# Reading a nanobody interface on a bacterial N-acetyltransferase

The nanobody covers a stretch of β-sheet and neighbouring loops on a bacterial N-acetyltransferase, a surface that mixes hydrophobic, polar and charged side chains. All structures and binding effects here are computed, and none has been tested by experiment.

Target sequence: MTIQQSDDGKHGTFQLFEGKVLAGEMAYTWAGDEMLIIDHTDVNEDFRGQGVGRKLLDELIAFVRERQVKVIPLCPFAKSVFDKDPSIRDVLKV

Starting nanobody: QVQLVESGGGLVQAGGSLRLSCAASGSISGFLMRGWYRQAPGKQRELVAAILRGYPDYYADSVKGRFTLSRDNAKNTVYLQMNSLKPEDTAVYYCNVLDRRYYWGQGTQVTVSS

Co-folded model of the target and the binder:
Amino acid sequence: MTIQQSDDGKHGTFQLFEGKVLAGEMAYTWAGDEMLIIDHTDVNEDFRGQGVGRKLLDELIAFVRERQVKVIPLCPFAKSVFDKDPSIRDVLKV
Amino acid sequence: QVQLVESGGGLVQAGGSLRLSCAASGSISGFLMRGWYRQAPGKQRELVAAILRGYPDYYADSVKGRFTLSRDNAKNTVYLQMNSLKPEDTAVYYCNVLDRRYYWGQGTQVTVSS
């Protein structure tokens, strides 16, 4: 599986592919230069139970850590992961 | 499917005020995001202000202290009060809401003359 990122400076996505098949997508919106809002997560039903959403979130976390950007996990999936995993809360906007 | 109609734009002198309205065709009170983008000529569309479910309202640094969000959930309407307007605020303002997808209005022009 490979992850592709697209970012136009205002909106962006992380997409996870299994070959040419899209397994899932996580979309985000820039709020200024130092904050990123996680909008939604879509997982292809054929890939349910394979940790696609978490793989996308981990890639997004790596992206924001490298750039010292803070995150608002508006997306319910992302919110639930932050609620359950203290190890990634360093990127949360408080 | 939700339809959004913006109103309240117009021509105003610098230092003036406008109030934008965004009326939705159905309930949007539970949506993840309800807000306003703007696009000035030759620039990319940018997030100006947003109601974020479960979080404090967001305001871009360029408008903080001058623009204020409000809402009337019974009327399915979000408002943007824009005070102390500057020529740099000249743009088309778009209402945007998010549940599982983005919904956009057609935009309302705001022009601030010097």

Numbering runs sequentially along each chain, without an antibody scheme. Each round tests one nanobody mutation against the incumbent, the best design so far. The contact partners named are always target residues.

## CDR3 beside Asp39

Round 1 tests Leu98Tyr, replacing a leucine that rests against the target's Asp39. Computed binding goes down sharply. The variant cannot be placed reliably on the target, perhaps because the ring is too bulky for this spot.

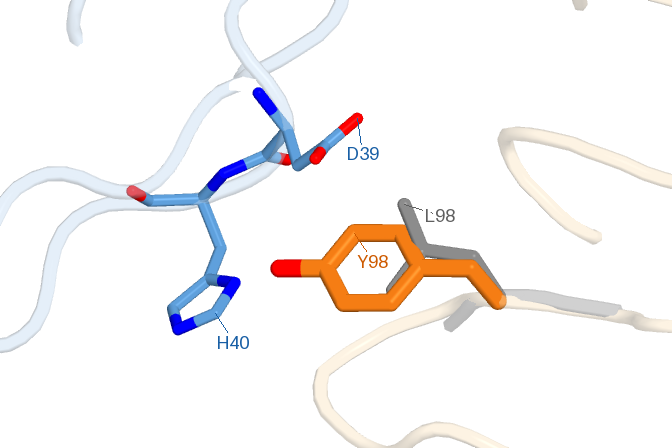
Leu98Tyr overlaid on the earlier pose near Asp39 and His40, with the old side chain gray, the new one orange and target residues blue. These views use one predicted model apiece and draw its polar contacts as dashes; the text counts only contacts that most of the models share.

## CDR2 and the patch around Leu74

Round 2 makes Tyr55Phe, where the tyrosine lies against Ile72 and Leu74. The modelled interaction gets stronger, and this variant becomes the incumbent. The nanobody repositions, bringing the ring against Pro73, Leu74 and Lys79, while its Met33 gains Ile37 and several framework contacts change. Without a hydroxyl to satisfy, the ring probably sits more easily on this largely nonpolar surface.

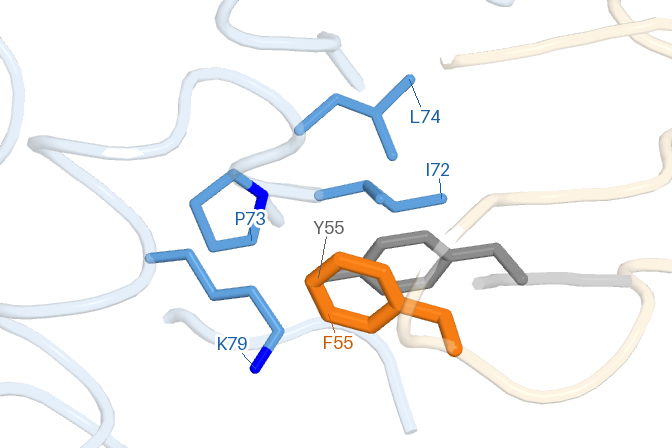
Tyr55Phe with the target's Ile72, Pro73, Leu74 and Lys79.

In round 3, Tyr58Ile replaces a ring that touches Met35. The variant is expected to be a much weaker binder. Isoleucine contacts Ile37 instead, and the nanobody's Met33 loses both Ile37 and Leu74. Hydrophobicity alone seems insufficient here; the ring's shape or reach may matter.

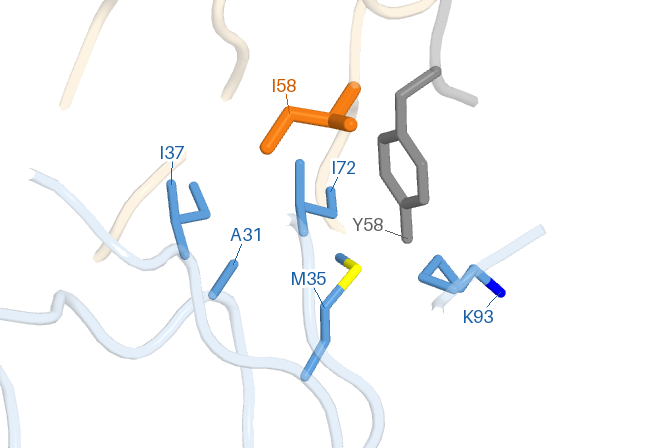
Tyr58Ile among the target's Ala31, Met35, Ile37, Ile72 and Lys93.

Round 4 tries Leu52Gln at a leucine nestled against Ile72 and Leu74. Computed binding falls steeply, and no dependable binding geometry emerges. A polar amide would likely give up water here without finding hydrogen-bond partners.

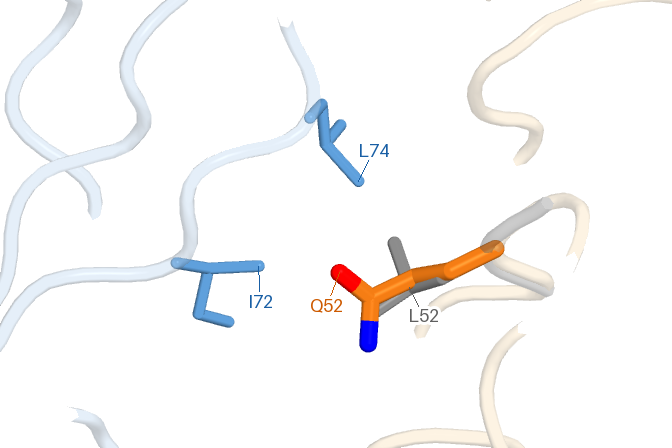
Leu52Gln overlaid on the earlier pose beside Ile72 and Leu74.

Round 5 introduces Arg53Phe, where the arginine only grazes Leu74. The mutation is expected to reduce affinity. Phenylalanine gets no better hold on Leu74, and the nanobody's Tyr37, Gln44 and Arg45 lose contacts with Ala31, Gly9 and His11, respectively. Local contacts do not explain those distant losses.

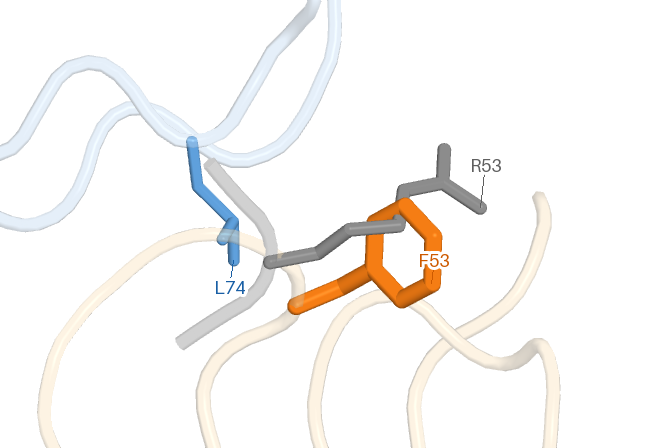
Arg53Phe next to the target's Leu74.

Round 6 returns to the leucine touching Ile72 and Leu74, with Leu52Tyr. The modelled interaction gets far weaker, leaving the nanobody's placement uncertain. Tyrosine offers ample nonpolar surface, but its size and hydroxyl may both be unwelcome.

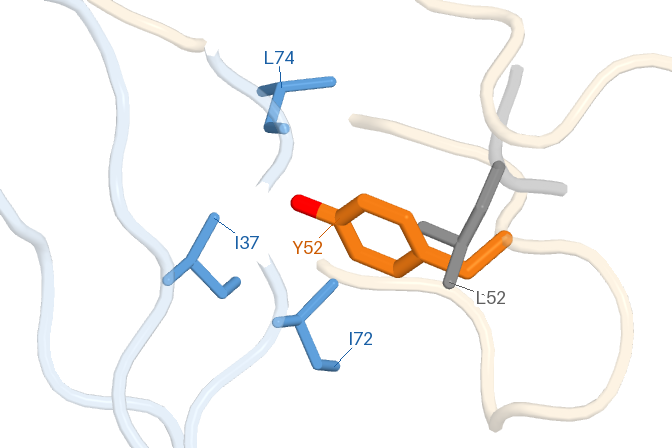
Leu52Tyr with the target's Ile37, Ile72 and Leu74.

Round 7 puts Leu52Lys against the same two target residues. A much weaker binder is expected, again without a trustworthy pose. Burying a charge is costly, and together the three substitutions suggest that this position needs a compact, nonpolar side chain.

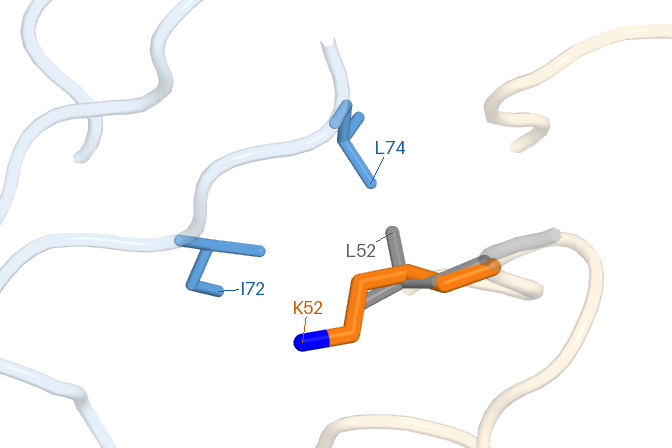
Leu52Lys overlaid on the earlier pose near Ile72 and Leu74.

## CDR3 across the sheet

Round 8 tests Leu98Asn at the leucine bordering Asp39. Computed binding goes down. Asparagine still touches Asp39, but the nanobody moves, gaining some nonpolar contacts while losing framework contacts with Ala31, Gly9 and His11. Taken with the tyrosine result, this suggests that a mid-sized aliphatic group fits best, even beside an acid.

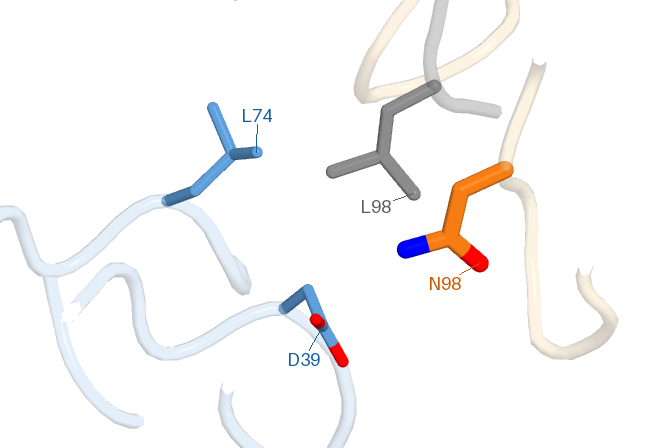
Leu98Asn with the target's Asp39 and Leu74.

Round 9 makes Tyr102Arg, replacing a ring that lies on Thr29 and Asp39. The modelled interaction weakens. Arginine forms a salt bridge with Asp39, but the Thr29 contact disappears, and the nanobody resettles with the same framework losses as in round 8. An exposed ion pair may not repay the lost fit.

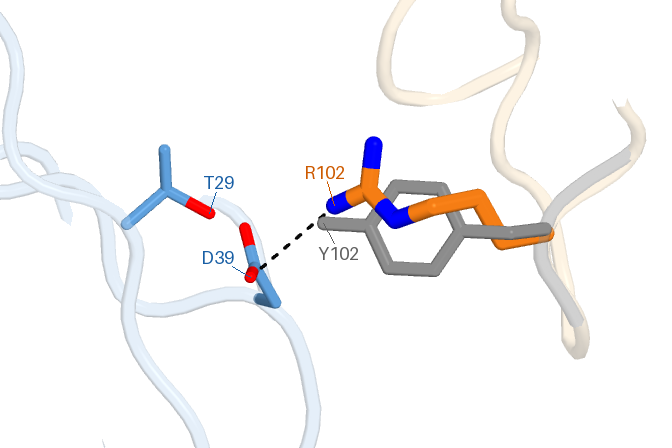
Tyr102Arg near Thr29 and Asp39, with the earlier binder overlaid on the new pose.

## The rim of the hydrophobic patch

Round 10 introduces Gly54Asp, at a glycine that just brushes Lys79. This is expected to enhance affinity, and the incumbent now carries both Tyr55Phe and Gly54Asp. Aspartate makes fuller contact with Lys79, while Ile72 passes from the nanobody's Leu52 to its Tyr58. The opposite charges plausibly help, although no salt bridge is modelled.

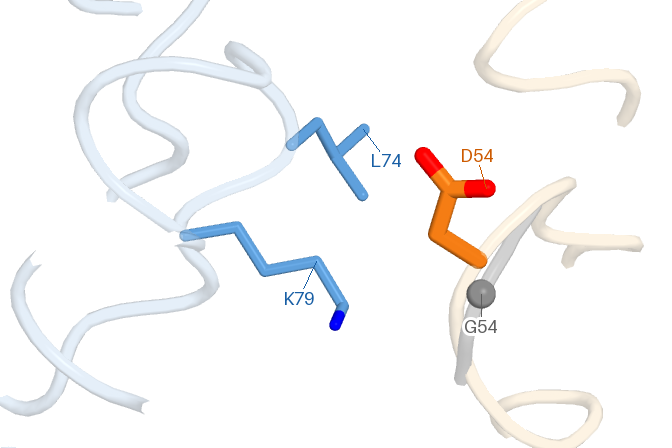
Gly54Asp with the target's Leu74 and Lys79.

Round 11 tries Met33Leu in CDR1, where methionine spans Ile37 and Leu74. Computed binding is essentially unchanged, so methionine stays. Leucine keeps only Leu74, while the nanobody's Arg100 gains a salt bridge with Asp42; the loss and gain may cancel.

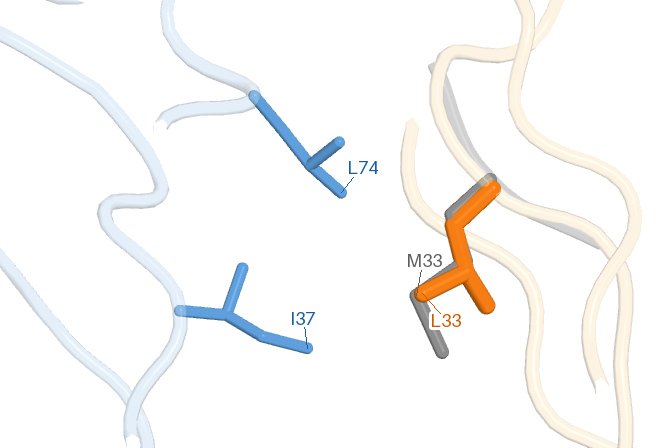
Met33Leu beside the target's Ile37 and Leu74.

## The polar surface from Thr29 to His40

In round 12, Arg100Tyr replaces an arginine that has only slight contact with His40. The modelled interaction holds about level, and the incumbent stands. Tyrosine leans more fully on His40, but that extra contact apparently adds little.

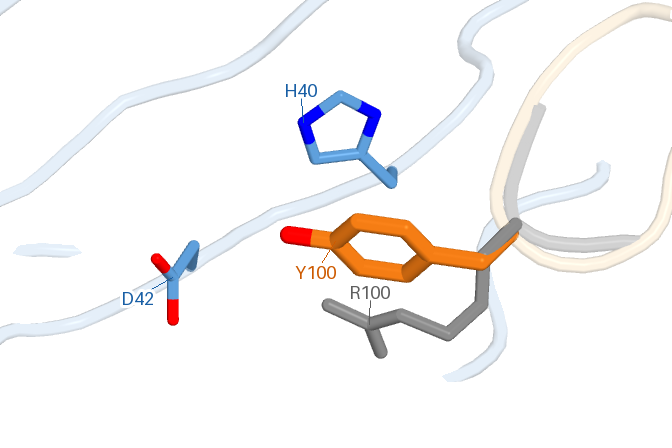
Arg100Tyr near the target's His40 and Asp42.

Round 13 tests Tyr102His. In the incumbent, the tyrosine touches His11, Thr29 and Asp39 and hydrogen-bonds to Asp39. Computed binding goes up, so the mutation is carried forward. Histidine hydrogen-bonds to both Thr29 and Asp39 while resting on Thr29. The nanobody also gains backbone hydrogen bonds from Arg45 to Gly32 and from Arg100 to His40, although Arg45 approaches the like-charged Lys10. The smaller ring may let the two surfaces settle closer.

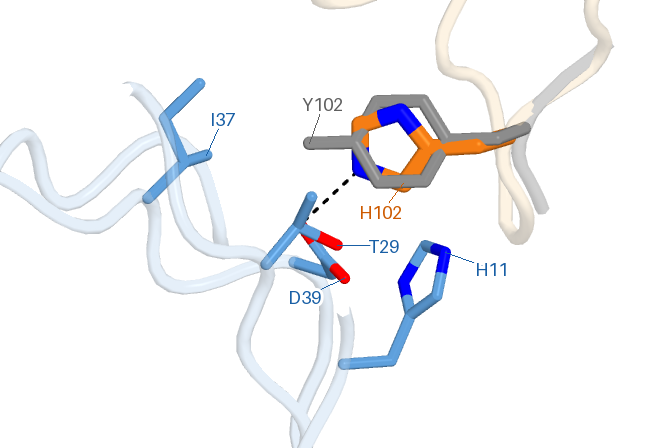
Tyr102His among the target's His11, Thr29, Ile37 and Asp39.

Round 14 makes His102Glu, replacing the ring that bonds to Thr29 and Asp39. The result is expected to be a weaker binder. Glutamate forms a salt bridge with Lys10, hydrogen-bonds to His11 and still touches Thr29, but both original hydrogen bonds vanish. Repulsion from Asp39 may contribute. Since arginine also fared worse, this position seems to prefer a largely neutral, hydrogen-bonding ring to either charge.

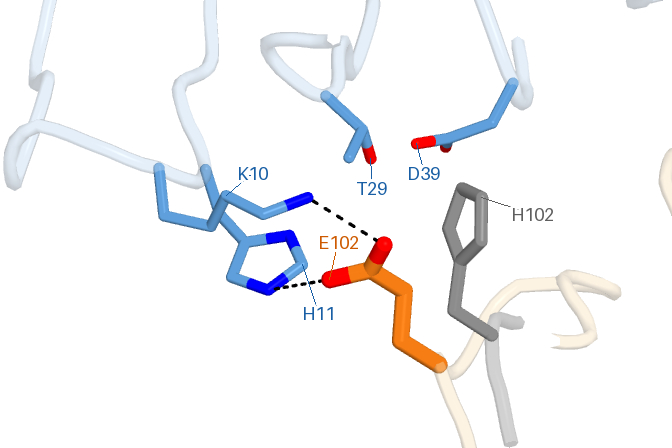
His102Glu with the target's Lys10, His11, Thr29 and Asp39.

Round 15 introduces Arg100Asn, at a residue now linked to His40 by a backbone hydrogen bond. The mutation is expected to reduce affinity greatly. Asparagine keeps no persistent contact, and the nanobody shifts, losing contacts with Pro76, Ile37 and Ala31 while gaining others. Tyrosine was tolerated in an earlier incumbent, so a large side chain may help support the loop's shape.

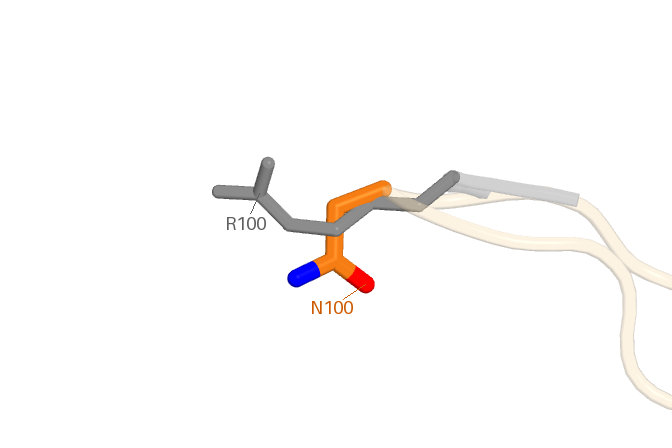
Arg100Asn, with no target residue close enough to be drawn.

## CDR1 near Pro76

Round 16 tries Leu32Lys, where leucine contacts Leu74 and Pro76. Computed binding hardly moves, and leucine is retained. Lysine loses Pro76 but keeps Leu74 and hydrogen-bonds to the backbone of Asp39. Its hydrocarbon stem probably stands in for leucine while its tip finds a polar partner.

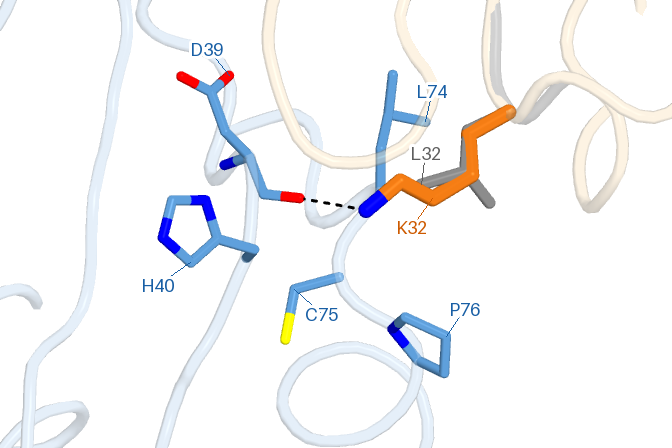
Leu32Lys with the target's Asp39, His40, Leu74, Cys75 and Pro76.

## What this surface asks of a binder

The best design is the round 13 incumbent, carrying Gly54Asp/Tyr55Phe/Tyr102His. It is expected to be a much stronger binder than the starting nanobody, and its interface is modelled with confidence.

Final nanobody: QVQLVESGGGLVQAGGSLRLSCAASGSISGFLMRGWYRQAPGKQRELVAAILRDFPDYYADSVKGRFTLSRDNAKNTVYLQMNSLKPEDTAVYYCNVLDRRHYWGQGTQVTVSS

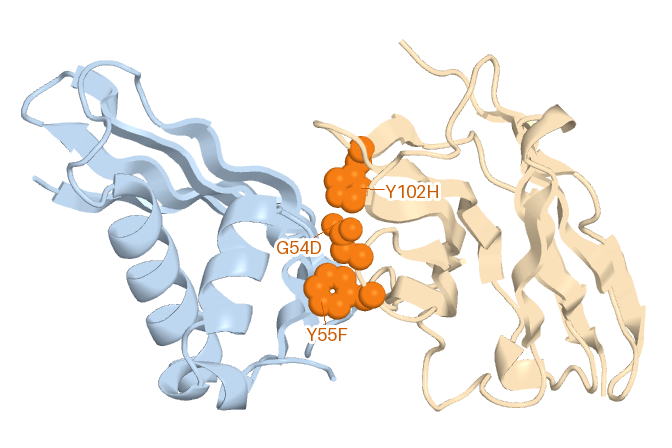
The final complex, with the target pale blue, the nanobody pale orange and the side chains that differ from the start as orange spheres.

The predictions favor a nonpolar cover over the target's Leu74, supplied by the nanobody's Leu32, Met33, Leu52, Phe55 and Leu98. Positions 52 and 98 do best with leucine and position 55 with phenylalanine, whereas 32 tolerates lysine and 33 leucine. Around this core, they favor aspartate at 54 beside the target's Lys79, tyrosine at 58 against Met35, histidine at 102 bridging Thr29 and Asp39, and a large residue at 100 near His40.

They disfavor polar or bulky replacements at 52 and 98, isoleucine at 58, phenylalanine in place of Arg53, asparagine at 100 and either charge at 102. On this surface, a new salt bridge is not predicted to pay when it costs a well-fitted ring and its contacts.